# Mutating an antibody Fv against peptidase inhibitor I78

The target was peptidase inhibitor I78 from Sphingomonas.

Target sequence: MMKLMAMGIGAALLGACATVGPAAPAGGTCSNDNLQQFVGQAATAEVGAQILSTSGAKTLQWVAAGMMVTMEFRADRVRVQLDEQNRIQRVTCG

Starting Fv, with VH and VL each numbered sequentially: VH: EVQLVESGGGLVKPGGSLRLSCAASGFTFSDYDMHWVRQTPEKRLEWVATIKDDGSDTYFPDSVKGRFTISRDNAKNSLYLQMNSLRAEDTAVYYCAREPDKGVEGGYHGLDVWGQGTTVTVSS VL: DIVMTQTPLSLSVTPGQPASISCKSSQRLVKPDSGIQLNWYLQKPGQSPQLLIYYAPILASGVPDRFSGSGSGTDFTLKISRVEAEDVGVYYCMQAYQYPYTFGGGTKVEIK

Backbone model:
């Protein structure tokens, strides 16, 4: 079985301020803070849940390589662009 | 540990009735839509029923509509399938299954946790 | 009802070799602004079905990355890059685009 390959949070902060990073927004508004940590990870349900929690979004949209999506912006959504190997290429609010 | 355990299967004559139960544990049951899926002796999988997390809506295929009723008791973490007017073609292993947490755009419409099944045999 | 057709009916695969399973739907499974409403399940011998892939490329929890899903429109493929003994069982696709949810007839994968 594939295991959670939980790499440590790559955001070891100077000055030991664990609360310095932005918290997930209340009410489901998506924040782009700290989303780069997911780039390169496998597209799994576990990682998707982590992206939702970190972004504060109400919904996540998986965007497969070559998938067409609308141009509309949604403040409560995080989009996760995948590459041809189903690895996370980009994570962006909208 | 997330777990679903079905019970109530057995042998029943055509035209009879049977009530299946599914006990849920290890998750907040009231947050999840729940389903029944059956597997025939020929190993075909057939969706049988859905109930929304708050019990507000239920859905059935034409093959069981009007004969089967799905219900839930969120205080008891329990899901039920009442099967009436049973027919030989209802013979199957019945699974309860959980729809994943809502959070993926357009809804997450899969069955991420399944019970081990309970066998219903409808025979003269 | 949306008809789901799987091919082949069975596969016999040498360990370490790739495998590919096709699932075709009688209508498109893509909704505007949402992913592909196509899932894959594996039922190992003597076990309940387990979710492998949802939204047609997303791996379920604990599923190794040698599994991948692809496709669009009406043609969908499950690939196993290197088949292992634990991958034996019957694979089912399922559409969750609309009620009634419907499954493919299954593809049995075994090791030769």
């Amino acid at each position: 079985m594939m295991k959670l390959m939980a790499m440590g949070i790559g955001a070891a902060l100077l000055g030991a301020c664990a609360t310095v990073g932005p918290a997930a927004p209340a009410g489901g508004t998506c924040s782009n803070d700290n989303l780069q940590q997911f780039v390169g990870q496998a597209a799994t349900a576990e990682v998707g849940a982590q992206i939702l929690s970190t972004s504060g979004a109400k919904t996540l949209q998986w965007v497969a390589a070559g998938m067409m999506v609308t141009m509309e912006f949604r403040a409560d959504r995080v989009r996760v662009q995948l590459d041809e190997q189903n690895r996370i290429q980009r994570v962006t609010c909208g | 540990e997330v777990q679903l355990v079905e019970s109530g299967g057995g042998l029943v004559k055509p035209g009879g009735s049977l009530r299946l139960s599914c006990a849920a544990s290890g998750f907040t049951f009231s947050d999840y839509d729940m389903h029944w899926v059956r597997q025939t002796p020929e190993k075909r999988l057939e969706w049988v029923a859905t109930i929304k997390d708050d019990g507000s809506d239920t859905y059935f295929p034409d093959s069981v509509k009007g004969r089967f009723t799905i219900s839930r008791d969120n205080a008891k973490n329990s899901l039920y399938l009442q099967m009436n007017s049973l027919r030989a073609e209802d013979t199957a292993v019945y699974y309860c299954a959980r729809e994943p947490d809502k959070g993926v755009e357009g809804g997450y419409h899969g069955l991420d946790v399944w019970g081990q099944g309970t066998t219903v045999t409808v025979s003269s | 009802d949306i008809v789901m057709t799987q091919t082949p009916l069975s596969l016999s695969v040498t360990p370490g070799q790739p495998a590919s399973i096709s699932c075709k739907s009688s209508q498109r499974l893509v909704k505007p602004d949402s992913g592909i409403q196509l899932n894959w399940y594996l039922q190992k011998p003597g076990q309940s079905p387990q979710l492998l892939i949802y939204y047609a490329p997303i791996l379920a929890s604990g599923v190794p990355d040698r599994f991948s899903g692809s496709g669009s429109g009406t043609d969908f493929t499950l690939k196993i890059s290197r088949v292992e003994a634990e991958d034996v069982g019957v694979y089912y696709c399922m559409q969750a685009y609309q009620y009634p949810y419907t499954f493919g007839g299954g593809t049995k994968v075994e090791i030769k």

All structures and outcomes here were computed predictions, and none was tested by experiment.

## The light-chain loops

The first step was VL P32Y in CDR-L1, and there was reason to expect neither stronger nor weaker binding. The proline had no steady contact with the target, whereas the tyrosine lay against target T70. That contact brought no clear benefit, and the starting design remained the current lead.

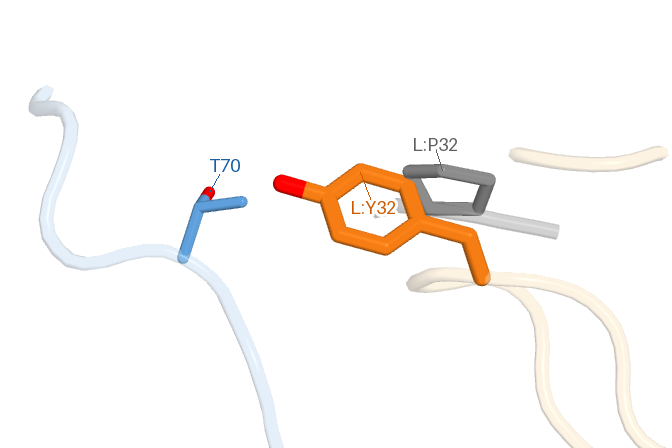
VL P32Y is shown beside target T70, with the old side chain gray, the new one orange and the target blue. Dashes in these pictures mark polar contacts in a single prediction; the discussion ignores those that don't recur across predictions.

With VL Y55L in CDR-L2, predicted binding rose sharply. Both side chains rested on target W62, but VL D33 gained a backbone-to-backbone hydrogen bond with target M68. The smaller leucine may have let the light chain settle more closely. This variant became the current lead.

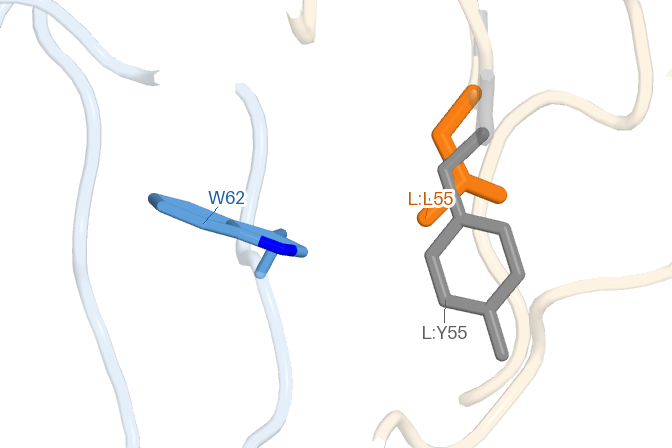
VL Y55L is shown with target W62.

Following VL D33L, the target was predicted to be bound far worse than by the current lead. The aspartate had hydrogen-bonded to target Q61, M68 and T70, touched V69 and formed a salt bridge with R79. The variant could not be placed reliably, plausibly because leucine offers neither a charge nor side-chain hydrogen bonds.

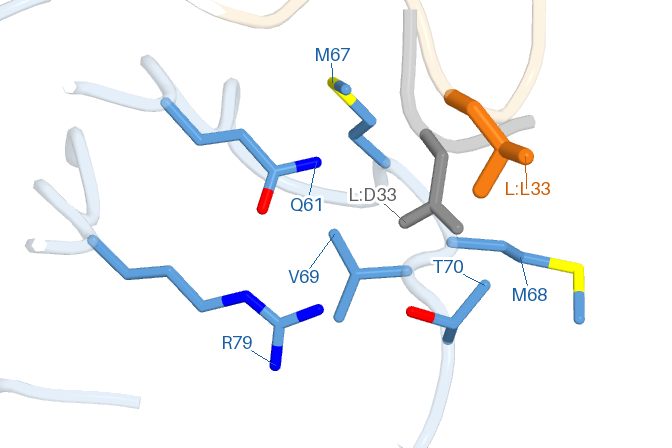
VL D33L is shown among target Q61, M67 to T70, and R79.

Adding VL I58T was expected to make binding much weaker. Isoleucine had nestled against target A43, T44 and W62, and with threonine no dependable binding mode emerged. A smaller, more polar side chain probably covered this patch poorly.

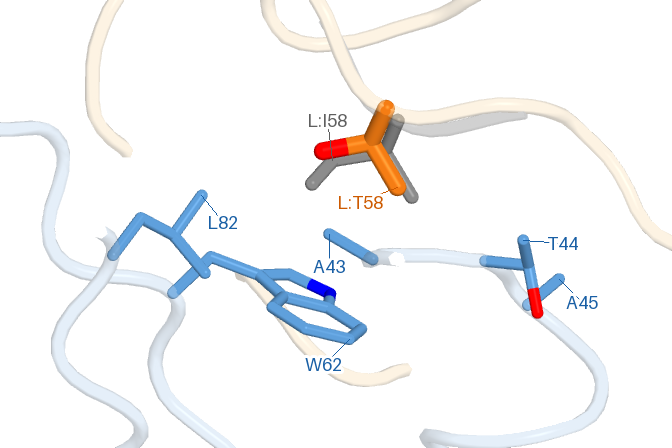
VL I58T is overlaid on the earlier pose, near target A43, T44 and W62.

## CDR-H3 and the light-chain contacts

There was reason to expect that VH V104E in CDR-H3 would weaken binding. The valine's backbone had hydrogen-bonded to that of target L60, which the glutamate only grazed. Although glutamate has the same backbone groups, its charge may have drawn the loop out of position.

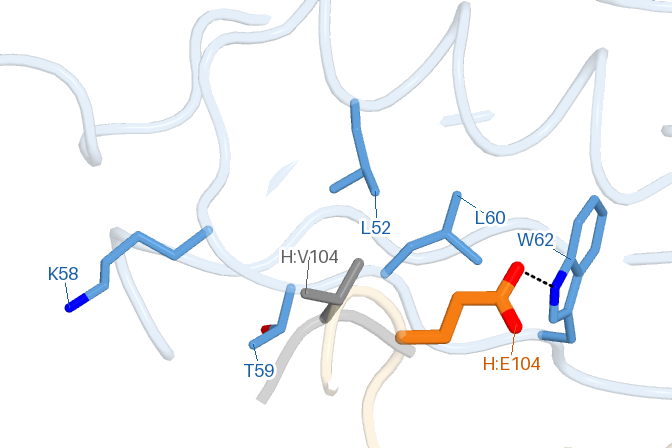
VH V104E is shown with target L52, K58, T59, L60 and W62.

Given VL D33I, modelled binding dropped steeply. The aspartate's polar network, including the salt bridge to target R79, gave way to an uncertain complex. As with leucine, a hydrocarbon side chain seemed unable to stand in for the carboxylate.

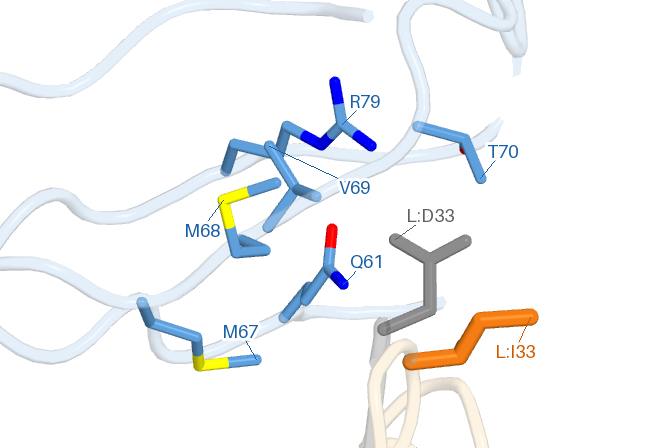
VL D33I is overlaid on the earlier pose, among target Q61, M67 to T70, and R79.

After VH E105V + VL A60Y, the target was predicted to be bound less well than by the current lead. VH E105 had hydrogen-bonded to target W62, which valine merely brushed. VL A60 had lightly touched target A45, and tyrosine added only a faint contact with target E46. VL D33 also lost hydrogen bonds to target Q61 and M68. These losses could explain the decline, but neither mutation was tested alone.

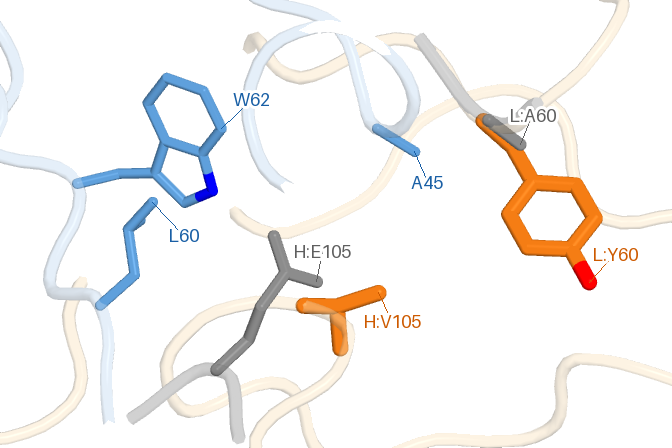
VH E105V + VL A60Y is shown with target A45, L60 and W62.

Introducing VL P57M was expected to make no real difference to binding. Proline had touched target N86, and methionine also reached target A64 and L82. However, the Fv shifted and VL D33 lost its backbone bond to target M68, perhaps cancelling the extra packing. The proline stayed.

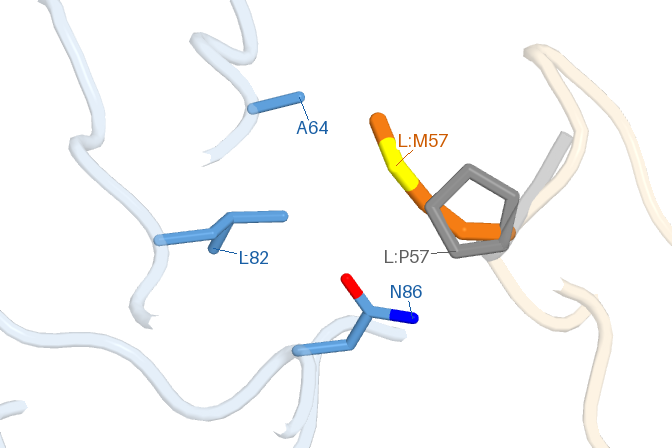
VL P57M is shown near target A64, L82 and N86, with the old binder overlaid on the new pose.

For VL D33T, there was reason to expect weaker binding. Threonine kept the backbone hydrogen bond to target Q61 and leaned on target T70, but lost the other hydrogen bonds and the salt bridge. It cost less than leucine or isoleucine, suggesting that a small polar residue was a partial substitute.

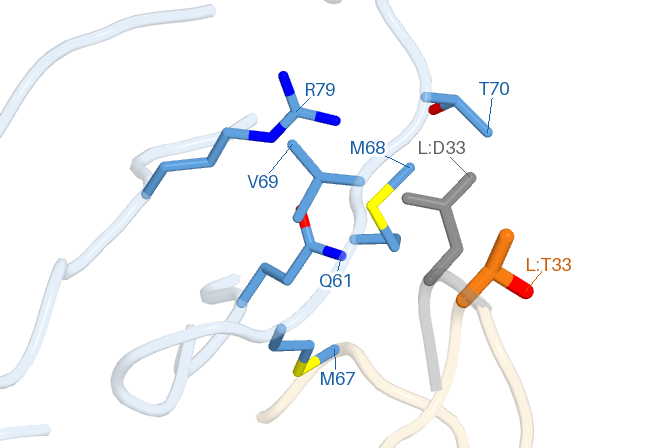
VL D33T is shown among target Q61, M67 to T70, and R79.

With VL P57N + VL I58V, computed binding fell sharply. The original pair had contacted target N86, A43, T44 and W62, while the variant had no trustworthy placement. Losing proline's rigidity, shortening the isoleucine, or both could have been responsible.

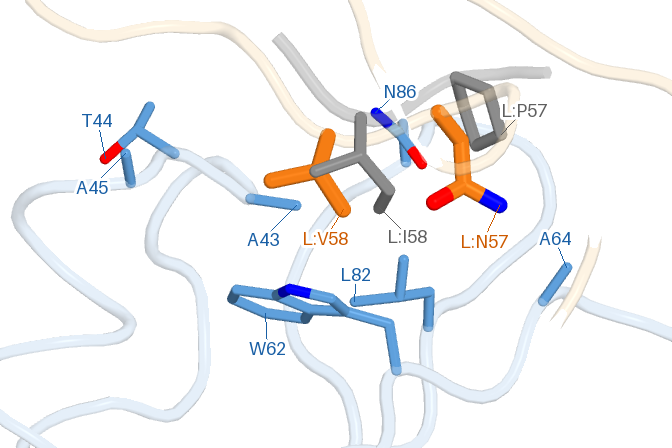
VL P57N + VL I58V is shown with target residues including A43, T44, W62 and N86.

## CDR-L1 and the target's M67 to T70 loop

Following VL P32Y + VL S34E, the target was predicted to be bound far better than by the current lead. Where proline had only skimmed target M68, tyrosine lay across M68, V69 and T70, a largely nonpolar stretch suited to an aromatic ring. The glutamate, like the serine before it, hardly met target M67. Elsewhere, VH G103 gained a backbone hydrogen bond to target T59.

VL P32Y alone had been neutral in the starting design, so the gain may have depended on VL S34E, on the VL Y55L background, or on both. The pair was carried into the current lead.

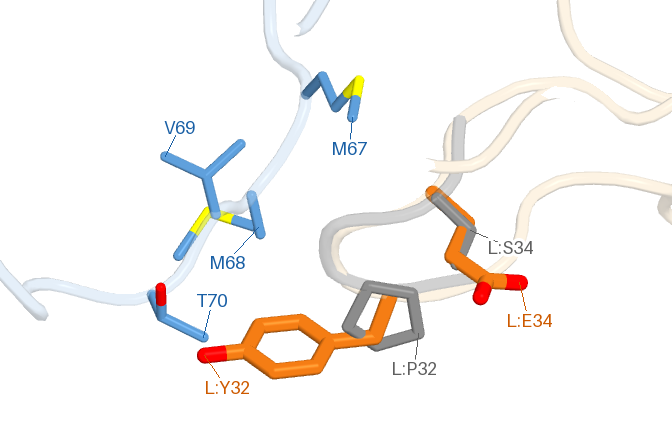
VL P32Y + VL S34E is shown along target M67, M68, V69 and T70.

## Along the target's T59 to W62 strand

Adding VH V104I was expected to leave binding about the same. Both residues made the backbone hydrogen bond with target L60, so a similar branched, nonpolar side chain appeared to preserve what glutamate had disturbed. The current lead kept valine.

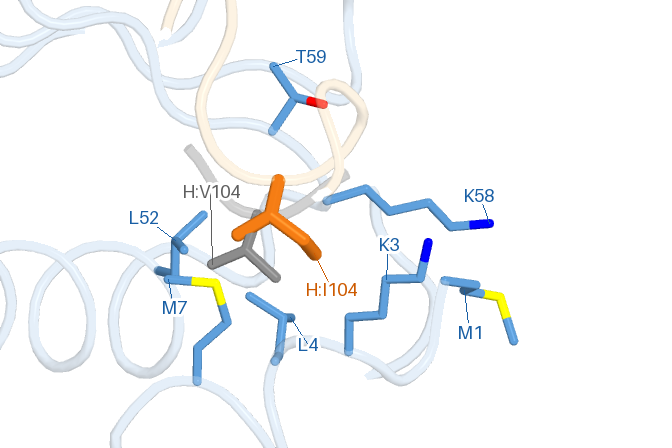
VH V104I is shown with target residues including L52, K58 and T59.

There was reason to expect that VH G106L would strengthen binding. Leucine retained glycine's backbone bond with target L60 and added packing against target T59 and Q61, although VL L55 eased away from target W62. A side chain here may have both covered the strand and steadied the loop. The mutation joined the current lead.

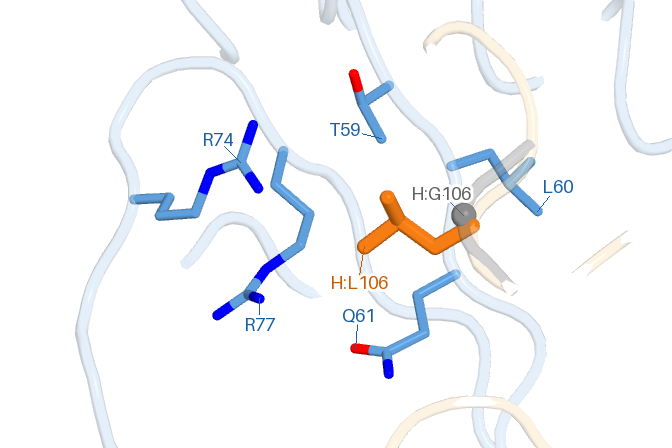
VH G106L is shown with target T59, L60, Q61, R74 and R77.

Given VL L55I, predicted binding dropped greatly. Both isomers made only slight contact with target W62, so direct contacts did not explain the result. The Fv shifted, possibly because isoleucine's branch next to the backbone fitted poorly.

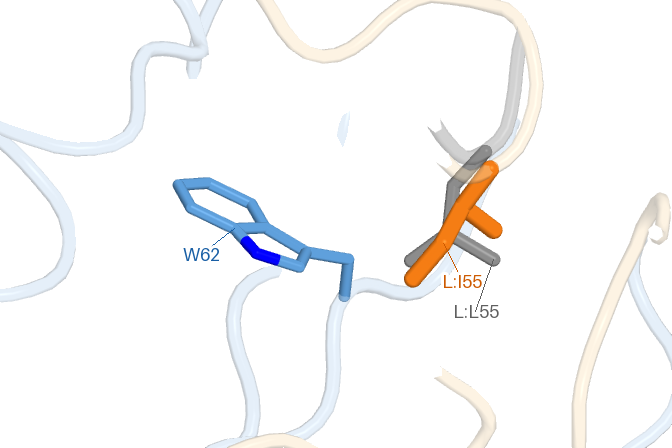
VL L55I is shown beside target W62.

After VH G103Y, the target was expected to be bound about as well as by the current lead. The backbone hydrogen bond to target T59 persisted and the ring found no partner, which suggested that the side chain mattered little. Glycine was retained.

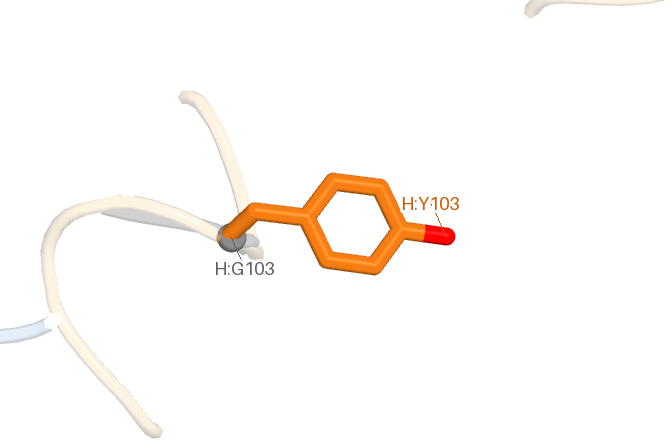
VH G103Y is shown with no target residue near enough to draw.

The next step, VH L106A, made little difference to modelled binding. Alanine lost the contact with target T59 but kept the bond to L60 and the packing against Q61. Even a methyl group thus seemed to supply most of the advantage over glycine. Leucine stayed in the current lead.

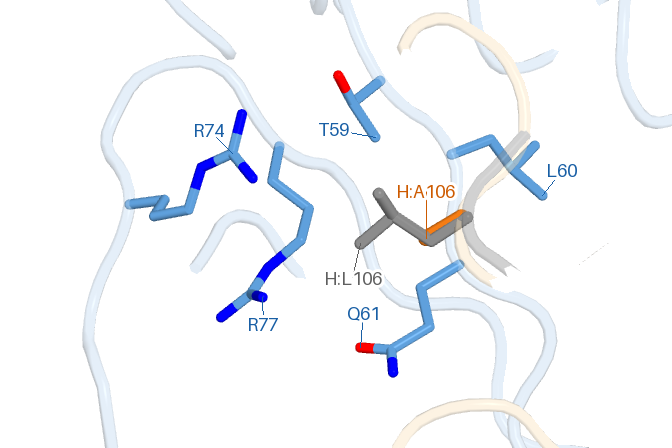
VH L106A is shown with target T59, L60, Q61, R74 and R77.

## CDR-L1 and the light-chain framework

With VL D33N + VL G35F, there was reason to expect much weaker binding. Asparagine touched target M68 and V69 and hydrogen-bonded to the latter's backbone, but lacked the aspartate's bonds, including those to target Q61 and R79. Phenylalanine pressed against target Q61 and W62, where glycine had only grazed M67. The Fv moved, and VL Y32 came off target V69 and T70. The lost charge and the added bulk were both possible causes.

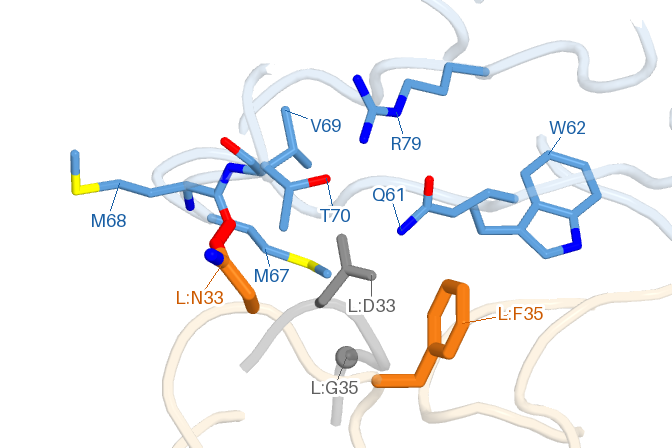
VL D33N + VL G35F is shown among target Q61, W62, M67 to T70, and R79.

Given VL G35R + VL Y54W, predicted binding fell steeply. The glycine had sat at the edge of target M67 and the framework tyrosine against target A45, but the variant gave no reliable complex. Either larger residue might have crowded the interface, and this step could not separate them.

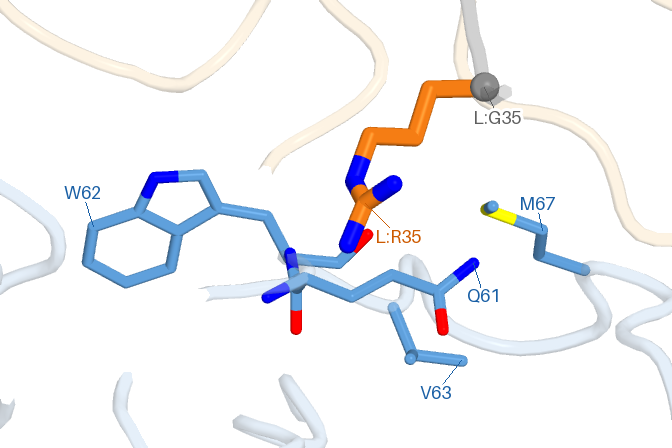
VL G35R is overlaid on the earlier pose, near target Q61, W62, V63 and M67.

## The interface as a whole

The best design carried VL P32Y + VL S34E + VL Y55L + VH G106L. Its interface was modelled with confidence, and it was predicted to bind far better than the starting Fv.

Final sequence: VH: EVQLVESGGGLVKPGGSLRLSCAASGFTFSDYDMHWVRQTPEKRLEWVATIKDDGSDTYFPDSVKGRFTISRDNAKNSLYLQMNSLRAEDTAVYYCAREPDKGVELGYHGLDVWGQGTTVTVSS VL: DIVMTQTPLSLSVTPGQPASISCKSSQRLVKYDEGIQLNWYLQKPGQSPQLLIYLAPILASGVPDRFSGSGSGTDFTLKISRVEAEDVGVYYCMQAYQYPYTFGGGTKVEIK

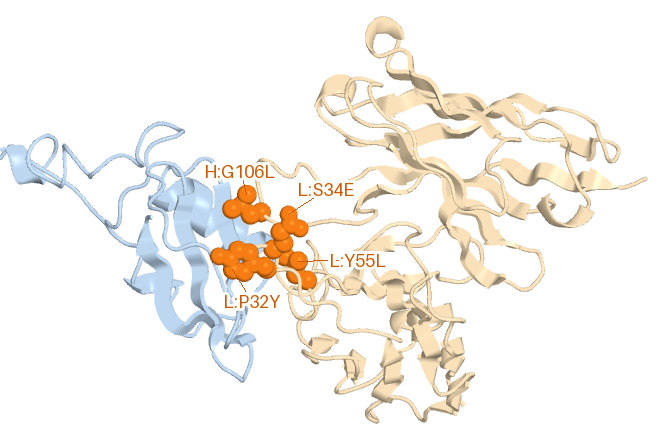
The final complex is shown with the target pale blue, the binder pale orange and the mutated side chains as orange spheres.

The predictions favored a binder that held three neighboring areas. At target Q61, R79 and the M68 to T70 stretch, they favored aspartate at VL 33 for its charge and hydrogen bonds, flanked by the aromatic VL Y32 together with VL E34. Around target A43 to A45 and W62, they favored the nonpolar VL I58 and leucine rather than tyrosine or isoleucine at VL 55, supported by VL Y54 and the backbone of VL L59. Along target T59 to W62, they favored CDR-H3 backbone hydrogen bonds, with valine or isoleucine at VH 104, leucine or alanine at VH 106, and VH E105 retained as a partner for target W62.

The predictions argued against replacing VL D33, putting threonine at VL 58 or placing glutamate at VH 104. Bulky residues at VL 35 were also suspect, though tried only alongside other mutations. Extra contact alone did not reliably improve predicted binding, and no variant that shifted the Fv on the target came out ahead.